# Fitting an antibody to a mixed polar and nonpolar surface of an S4 domain

A surface that mixes charged side chains, exposed backbone and nonpolar patches is difficult to cover, because a binder must bury the hydrocarbon while replacing the water it strips from polar groups. The RNA-binding S4 domain-containing protein of *Fertoeibacter niger* posed this problem to an antibody Fv.

Target sequence: MRARREPVPSPRPLIRLDKWLVQARFVKTRSLAAELVDSGHVRVNGQRSAKPAQAVGPGDVLVFPQGNRIRMVRITGVALRRGSASDALALYLDLDAQVAVAEDVPPIAPPDG

Starting Fv: VH: QVQLVQSGAEVKKPGSSVKVSCKASGGTSKHISTSWVRQAPGQGLEWMGWILQFLGAANYAQKFQGRVIITADESSNTAYMELNSLKSEDTAVYYCAKEGRSSDSDSDSDEFIGFAIWGQGTMVTVSS VL: DIVLTQTPLSLPVSLGDQASISCRSSQSLLFNNVFDDLHWYLQKPGQSPKLLIYKVSNRASGVPDRFSGSGSGTDFTLKISRVEAEDLGVYFCSQQVSPTLITFGAGTKLELK

The predicted pose of the binder on its target:
Amino acid sequence: MRARREPVPSPRPLIRLDKWLVQARFVKTRSLAAELVDSGHVRVNGQRSAKPAQAVGPGDVLVFPQGNRIRMVRITGVALRRGSASDALALYLDLDAQVAVAEDVPPIAPPDG
Amino acid sequence: QVQLVQSGAEVKKPGSSVKVSCKASGGTSKHISTSWVRQAPGQGLEWMGWILQFLGAANYAQKFQGRVIITADESSNTAYMELNSLKSEDTAVYYCAKEGRSSDSDSDSDEFIGFAIWGQGTMVTVSS
Amino acid sequence: DIVLTQTPLSLPVSLGDQASISCRSSQSLLFNNVFDDLHWYLQKPGQSPKLLIYKVSNRASGVPDRFSGSGSGTDFTLKISRVEAEDLGVYFCSQQVSPTLITFGAGTKLELK
Repeated sequence: MRARREPVPSPRPLIRLDKWLVQARFVKTRSLAAELVDSGHVRVNGQRSAKPAQAVGPGDVLVFPQGNRIRMVRITGVALRRGSASDALALYLDLDAQVAVAEDVPPIAPPDG
Repeated sequence: QVQLVQSGAEVKKPGSSVKVSCKASGGTSKHISTSWVRQAPGQGLEWMGWILQFLGAANYAQKFQGRVIITADESSNTAYMELNSLKSEDTAVYYCAKEGRSSDSDSDSDEFIGFAIWGQGTMVTVSS
Repeated sequence: DIVLTQTPLSLPVSLGDQASISCRSSQSLLFNNVFDDLHWYLQKPGQSPKLLIYKVSNRASGVPDRFSGSGSGTDFTLKISRVEAEDLGVYFCSQQVSPTLITFGAGTKLELK
């Protein structure tokens, strides 16, 4: 492959973590999403978040509980508002958290931002 | 300051079940998850699972999957751990625990600091 | 599975000695610049565990400054500069790299010679 000088550098769109969780339909309301983040059980790129307003965007990897599952997703988009269920699926790539007790989750590099 | 008070000691027969309670008092929303940890006599600590009380969402260590049920009653601020199909090797002290926050100790930072709050423990003895 | 191996399993001391306890992780606890959710607990005889050190090197509230923690990645150390009688008991390290993966070391018993 011929080396390109650099990846396409552009400011990625950012949104509050609590809002993104609602837009992606992982949590029903902003207040529940804020409580989930404040509980310390949402990780952004491996780090536990304590801040519902933490800025996230495409490339970030989130790990969090949903029901009795642990979800691992990569953000691929943000929206201006909550859309349909199919619109929500376009906002992330499911990394398939087959990690109930496993440590096999590969390290996820931070985005180039 | 959050305090955790657990139900009293129990003696059980193999094959039966036990349900241990953990009542929180003085707590705030900052201590909303509860974990269960056990310790067999002369042995180390073993994490069993946790629950997010506001969502009723529980997760379990693989070793206990299928035998443990962790629940919570938000109206009484009480979490429960039920262990089924008891065996003699389940004889242990069972603890509930909650994580603390660095902001609880007059810090400007707000980080999660591990299990800062523990119940007194509940001895469960499984014998014939 | 992240296994924490503590050494020694038993550490006989005289009061006033310096004590050093090792915790070695089977995998690096670094993830995306997040520095190590490795914690240390002391369990005195007949008592519940008590948090001593969080995130490698931070003393919990009320913990004397004779306790210090250090390390990174896979190798971590708890030091007690001058052992006092109230320091006797079993020391555990723990890790929480993932919400569903909390493990403890087997413990190090600090006891009088």

All structures, and every gain, loss or tie described here, were computed rather than measured. Numbering runs sequentially along each chain and follows no antibody scheme. Residues marked heavy or light belong to the antibody, and all others to the target. Each variant was built on, and compared with, the best design so far, called the current lead.

## Heavy R101→K + light T100→S

Heavy R101, in CDR-H3, formed a salt bridge with D38 and hydrogen-bonded to its backbone, while light T100 lay against I70. In predicted binding, these swaps left the variant about on par with the starting design, which remained the lead. Both new residues kept their predecessors' contacts, as suits such conservative changes.

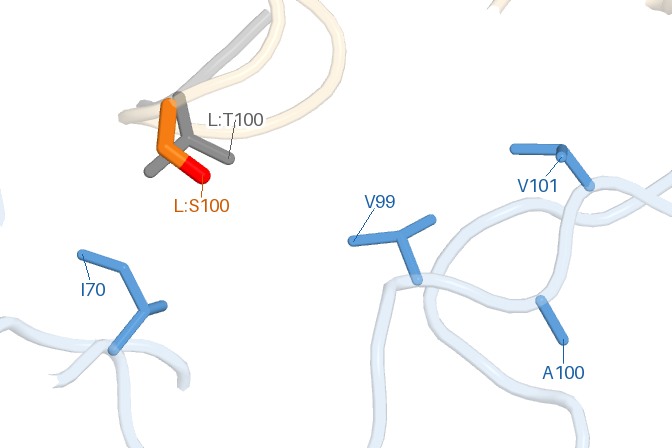
Light T100→S near I70, with the old side chain gray, the new one orange and target residues blue. In every panel, a dashed line is a polar contact in that particular model; the description keeps to bonds found in a majority of the models.

## Heavy E99→I + light P99→K

Heavy E99 paired with the charge of R48, and light P99 rested on V63. With these swaps, predicted binding suffered severely. No reliable pose emerged, but removing an acid and adding a lysine plausibly suited the basic region around R43 and R48 poorly.

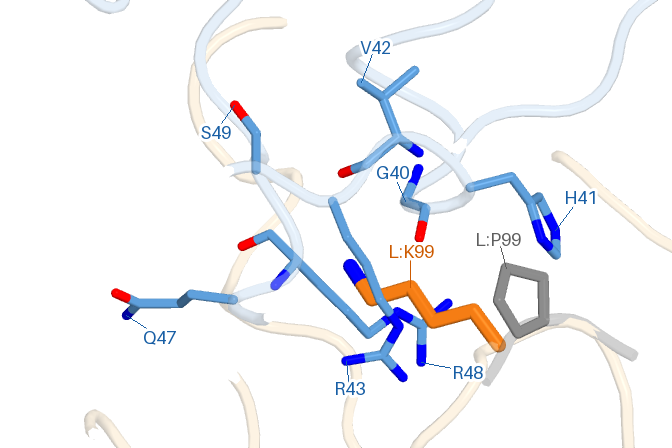
Light P99→K, overlaid on the earlier design's pose, near H41, R43 and R48.

## Heavy A58→L + heavy R101→Y

Heavy A58 made a backbone hydrogen bond to N68, and heavy R101 engaged D38. The change hurt predicted binding badly, and the complex could not be modelled with confidence. Tyrosine could not supply the positive charge facing D38, although the bulkier leucine may also have contributed.

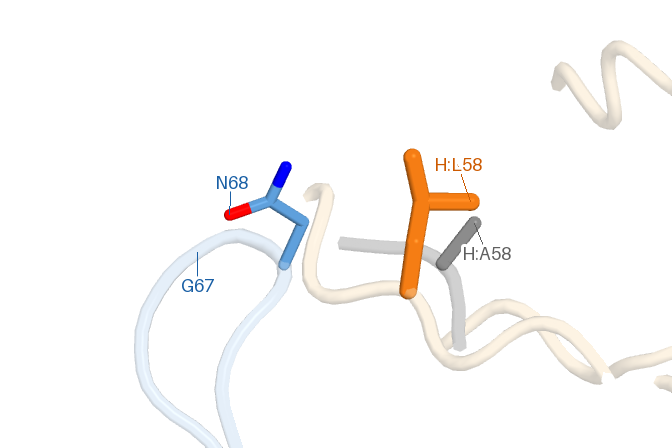
Heavy A58→L beside G67 and N68.

## Heavy E99→N + heavy F112→Y + light D37→T

Heavy E99 and light D37 formed salt bridges with R48 and R43 respectively, while heavy F112 covered S39, G40, R48 and A50. With all three replaced, recognition was expected to deteriorate sharply. The pose was uncertain. Leaving both arginines without their acidic partners was a likely cause, but the tyrosine's effect could not be separated.

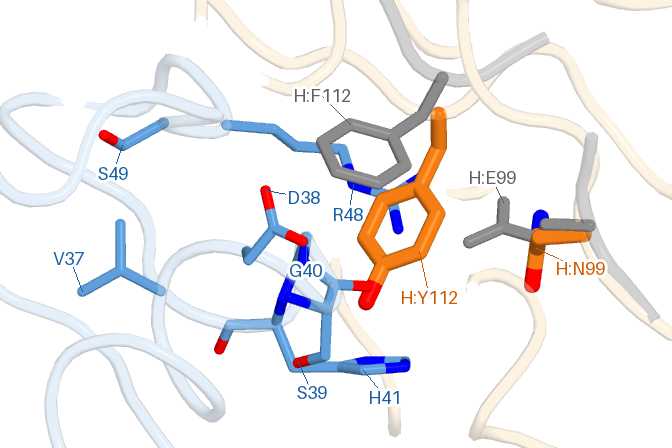
Heavy F112→Y + heavy E99→N, overlaid on the earlier design's pose, near S39, G40 and R48.

## Heavy R101→K

This variant changed only heavy R101, the partner of D38. The swap presumably left binding about level with the current lead, according to the prediction, and was not kept. Lysine retained the salt bridge and backbone hydrogen bond and also leaned on D38, suggesting that either long cation could serve.

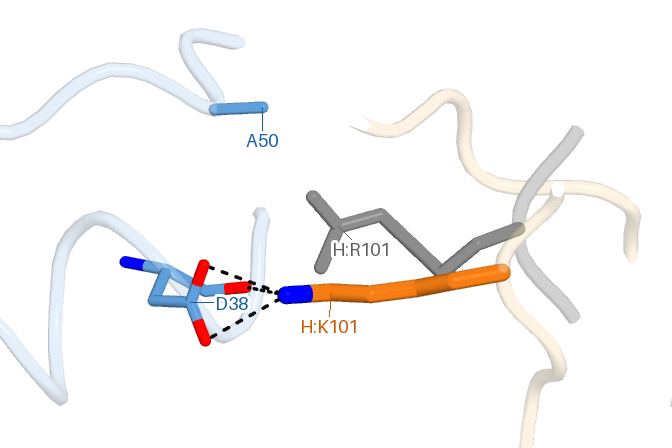
Heavy R101→K with D38 and A50.

## Light V34→S + light L101→N

Light V34, in CDR-L1, touched Q47, whereas light L101, in CDR-L3, had no persistent target contact. Predicted binding improved, and the variant became the current lead.

Serine still lay against Q47, and a small polar group may have suited that amide better than valine did. The contacts did not explain the gain, however: heavy N59 lost its packing on I70, and light N32 its hydrogen bond to N45.

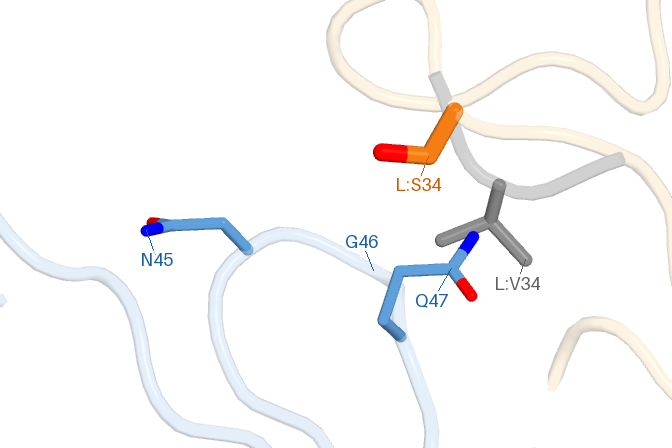
Light V34→S beside N45, G46 and Q47.

## Heavy W50→S + heavy N59→L

In CDR-H2, heavy W50 lay across H41 and P65, while heavy N59 only grazed the region from P65 to I70. The change did great harm to modelled binding and left no dependable pose. Serine probably could not fill the space vacated by the broad indole ring, though that swap was not tested alone.

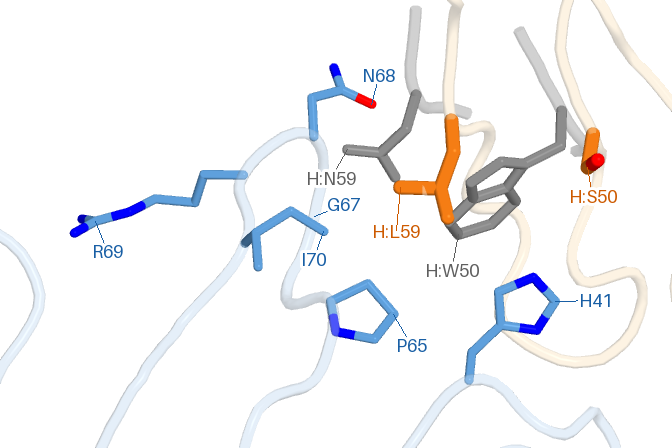
Heavy W50→S + heavy N59→L near H41, P65 and I70.

## Heavy S33→L + heavy L52→Y + heavy A58→S

Heavy S33 and heavy L52 both met H41, the serine through a hydrogen bond, and heavy A58 brushed G67 and N68. After these swaps, recognition was predicted to deteriorate greatly. No trustworthy structure showed why, but two larger side chains may have crowded H41 while costing it a hydrogen-bond partner.

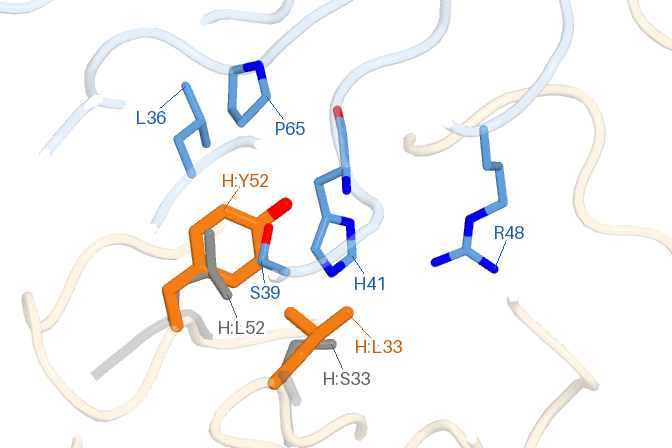
Heavy S33→L + heavy L52→Y, overlaid on the earlier design's pose, around S39 and H41.

## Heavy S33→Q + light S28→G + light F31→L

Heavy S33 hydrogen-bonded to H41, light S28 had no stable contact, and light F31 scarcely reached G46. In computed binding, the variant was inferior to the current lead. The pose shifted, with leucine against G46 and glutamine touching H41 without bonding to it. That lost bond may have mattered, as may the loop flexibility added by glycine.

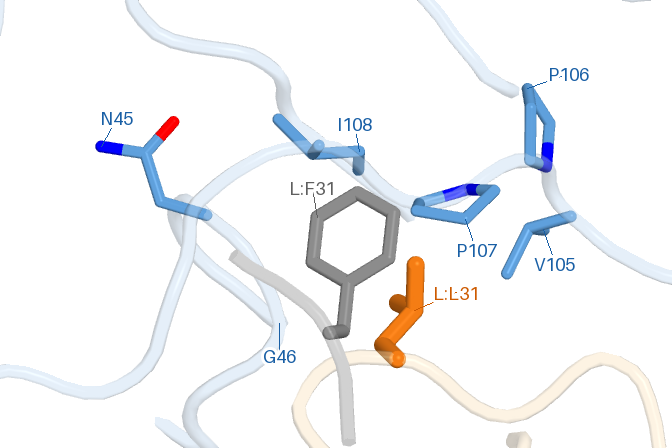
Light F31→L near N45, G46, P107 and I108.

## Heavy L55→Y

Heavy L55, in CDR-H2, rested on L32 of a target helix. With tyrosine there, predicted binding improved, and the swap was carried forward.

In a shifted pose, the tyrosine spanned L32, L36 and P65 and hydrogen-bonded to the P65 backbone. It probably succeeded by meeting both needs of this patch, with a ring for the nonpolar side chains and a hydroxyl for the exposed carbonyl.

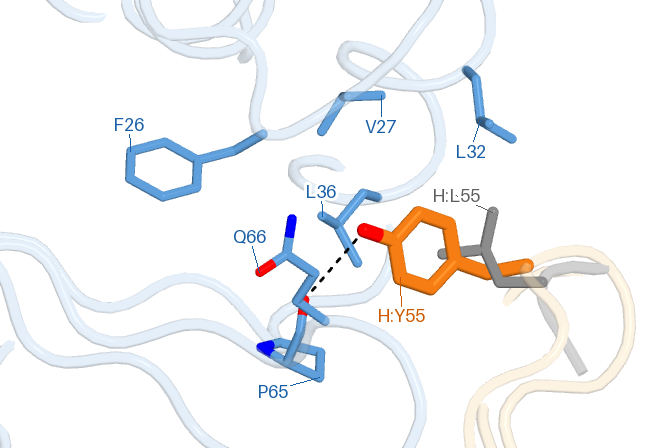
Heavy L55→Y among V27, L32, L36 and P65.

## Heavy L52→Y + heavy R101→I

Heavy L52 now touched S39 and H41, and heavy R101 hydrogen-bonded to the D38 backbone. The change severely hurt predicted binding, with no credible placement on the target. Isoleucine's side chain could donate no hydrogen bond, and tyrosine may again have been too large beside H41.

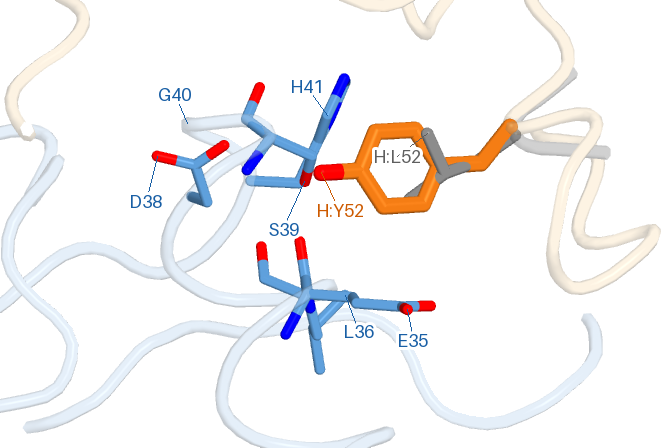
Heavy L52→Y, overlaid on the earlier design's pose, near L36, S39 and H41.

## Light N32→Y + light D37→K

Light N32 had regained its hydrogen bond to the N45 backbone, and light D37 lay at the fringe of R43 and R48. Recognition was expected to be far poorer after these swaps. The pose was unresolved, but lysine may have been repelled by the arginines, and tyrosine may not have fitted where the compact amide had.

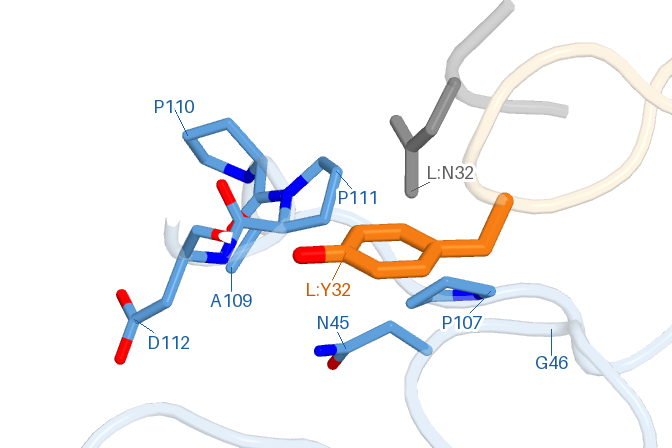
Light N32→Y, overlaid on the earlier design's pose, near N45, G46 and P107.

## Heavy Y55→L + light V97→K

Heavy Y55 linked L32 and L36 with P65, and light V97 bonded through its backbone to R43. The variant fell below the current lead in predicted binding. Lysine preserved the backbone bond, whereas leucine lost both the packing and the hydrogen bond at P65. This agreed with the earlier gain from tyrosine, although a positive charge near R43 may have added a penalty.

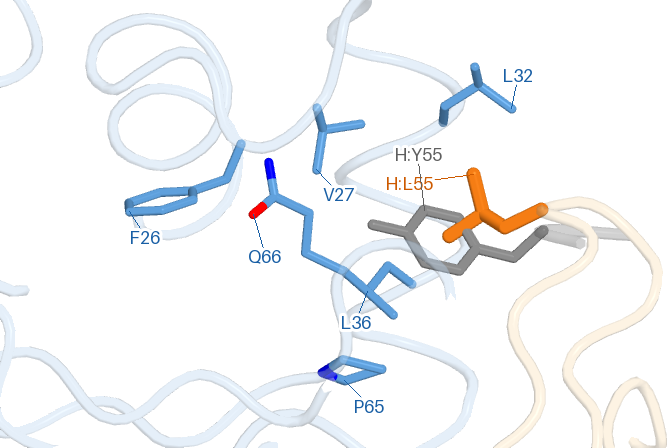
Heavy Y55→L among L32, L36 and P65.

## Heavy H31→S + heavy A58→T + heavy F112→Y

Heavy H31 touched E35, heavy A58 skimmed G67 and N68, and heavy F112 still covered S39, G40, R48 and A50. Predicted binding improved, making this variant the current lead.

Tyrosine kept the ring's contacts, extended them to D38 and S49, and found hydrogen-bond partners in the backbone of V37, D38, G40 and S49. Threonine formed a main-chain bond with the G67 backbone, while serine only grazed S39. Satisfying more target backbone plausibly explained the gain, though no swap was isolated. The earlier failure containing heavy F112→Y therefore more likely reflected the loss of the acids.

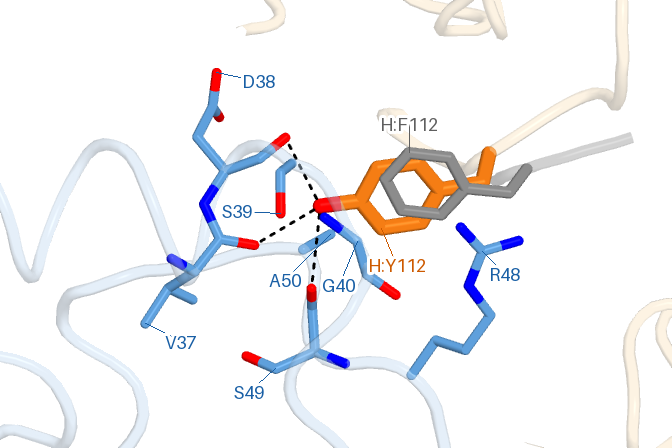
Heavy F112→Y with V37 to G40 and R48 to A50.

## The resulting design

The best design carried heavy H31→S + heavy L55→Y + heavy A58→T + heavy F112→Y + light V34→S + light L101→N. Its predicted binding was far better than the starting design's, and its interface was modelled with moderate confidence.

Final Fv: VH: QVQLVQSGAEVKKPGSSVKVSCKASGGTSKSISTSWVRQAPGQGLEWMGWILQFYGATNYAQKFQGRVIITADESSNTAYMELNSLKSEDTAVYYCAKEGRSSDSDSDSDEYIGFAIWGQGTMVTVSS VL: DIVLTQTPLSLPVSLGDQASISCRSSQSLLFNNSFDDLHWYLQKPGQSPKLLIYKVSNRASGVPDRFSGSGSGTDFTLKISRVEAEDLGVYFCSQQVSPTNITFGAGTKLELK

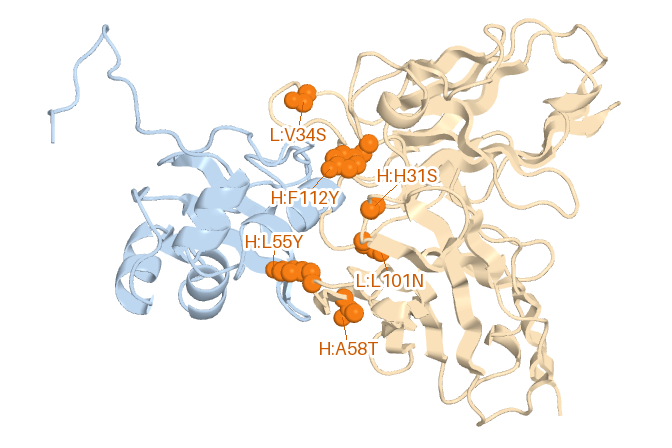
The final complex, with the target pale blue, the antibody pale orange and side chains that differ from the start as orange spheres.

## What the target asked of a binder

The predictions favored aromatic side chains that could also hydrogen-bond to target backbone. The clearest case was heavy Y55, between L32, L36 and P65. Heavy Y112 played a similar part around G40, though it was tested only in combination. Around H41, the preferred arrangement was a small polar heavy S33, a medium-sized heavy L52 and a broad heavy W50.

The models also favored complementary charges, with an acid at heavy 99 for R48 and arginine or lysine at heavy 101 for D38. Light N32 and light S34 offered compact polar groups to N45 and Q47, and the backbone of light Q96 to S98 held R43.

Variants fared poorly in prediction when they removed acids or added lysines near R43 and R48, neutralized heavy 101, shrank heavy W50, or enlarged heavy 33 or 52. These are the changes to avoid, bearing in mind that each was made alongside other swaps.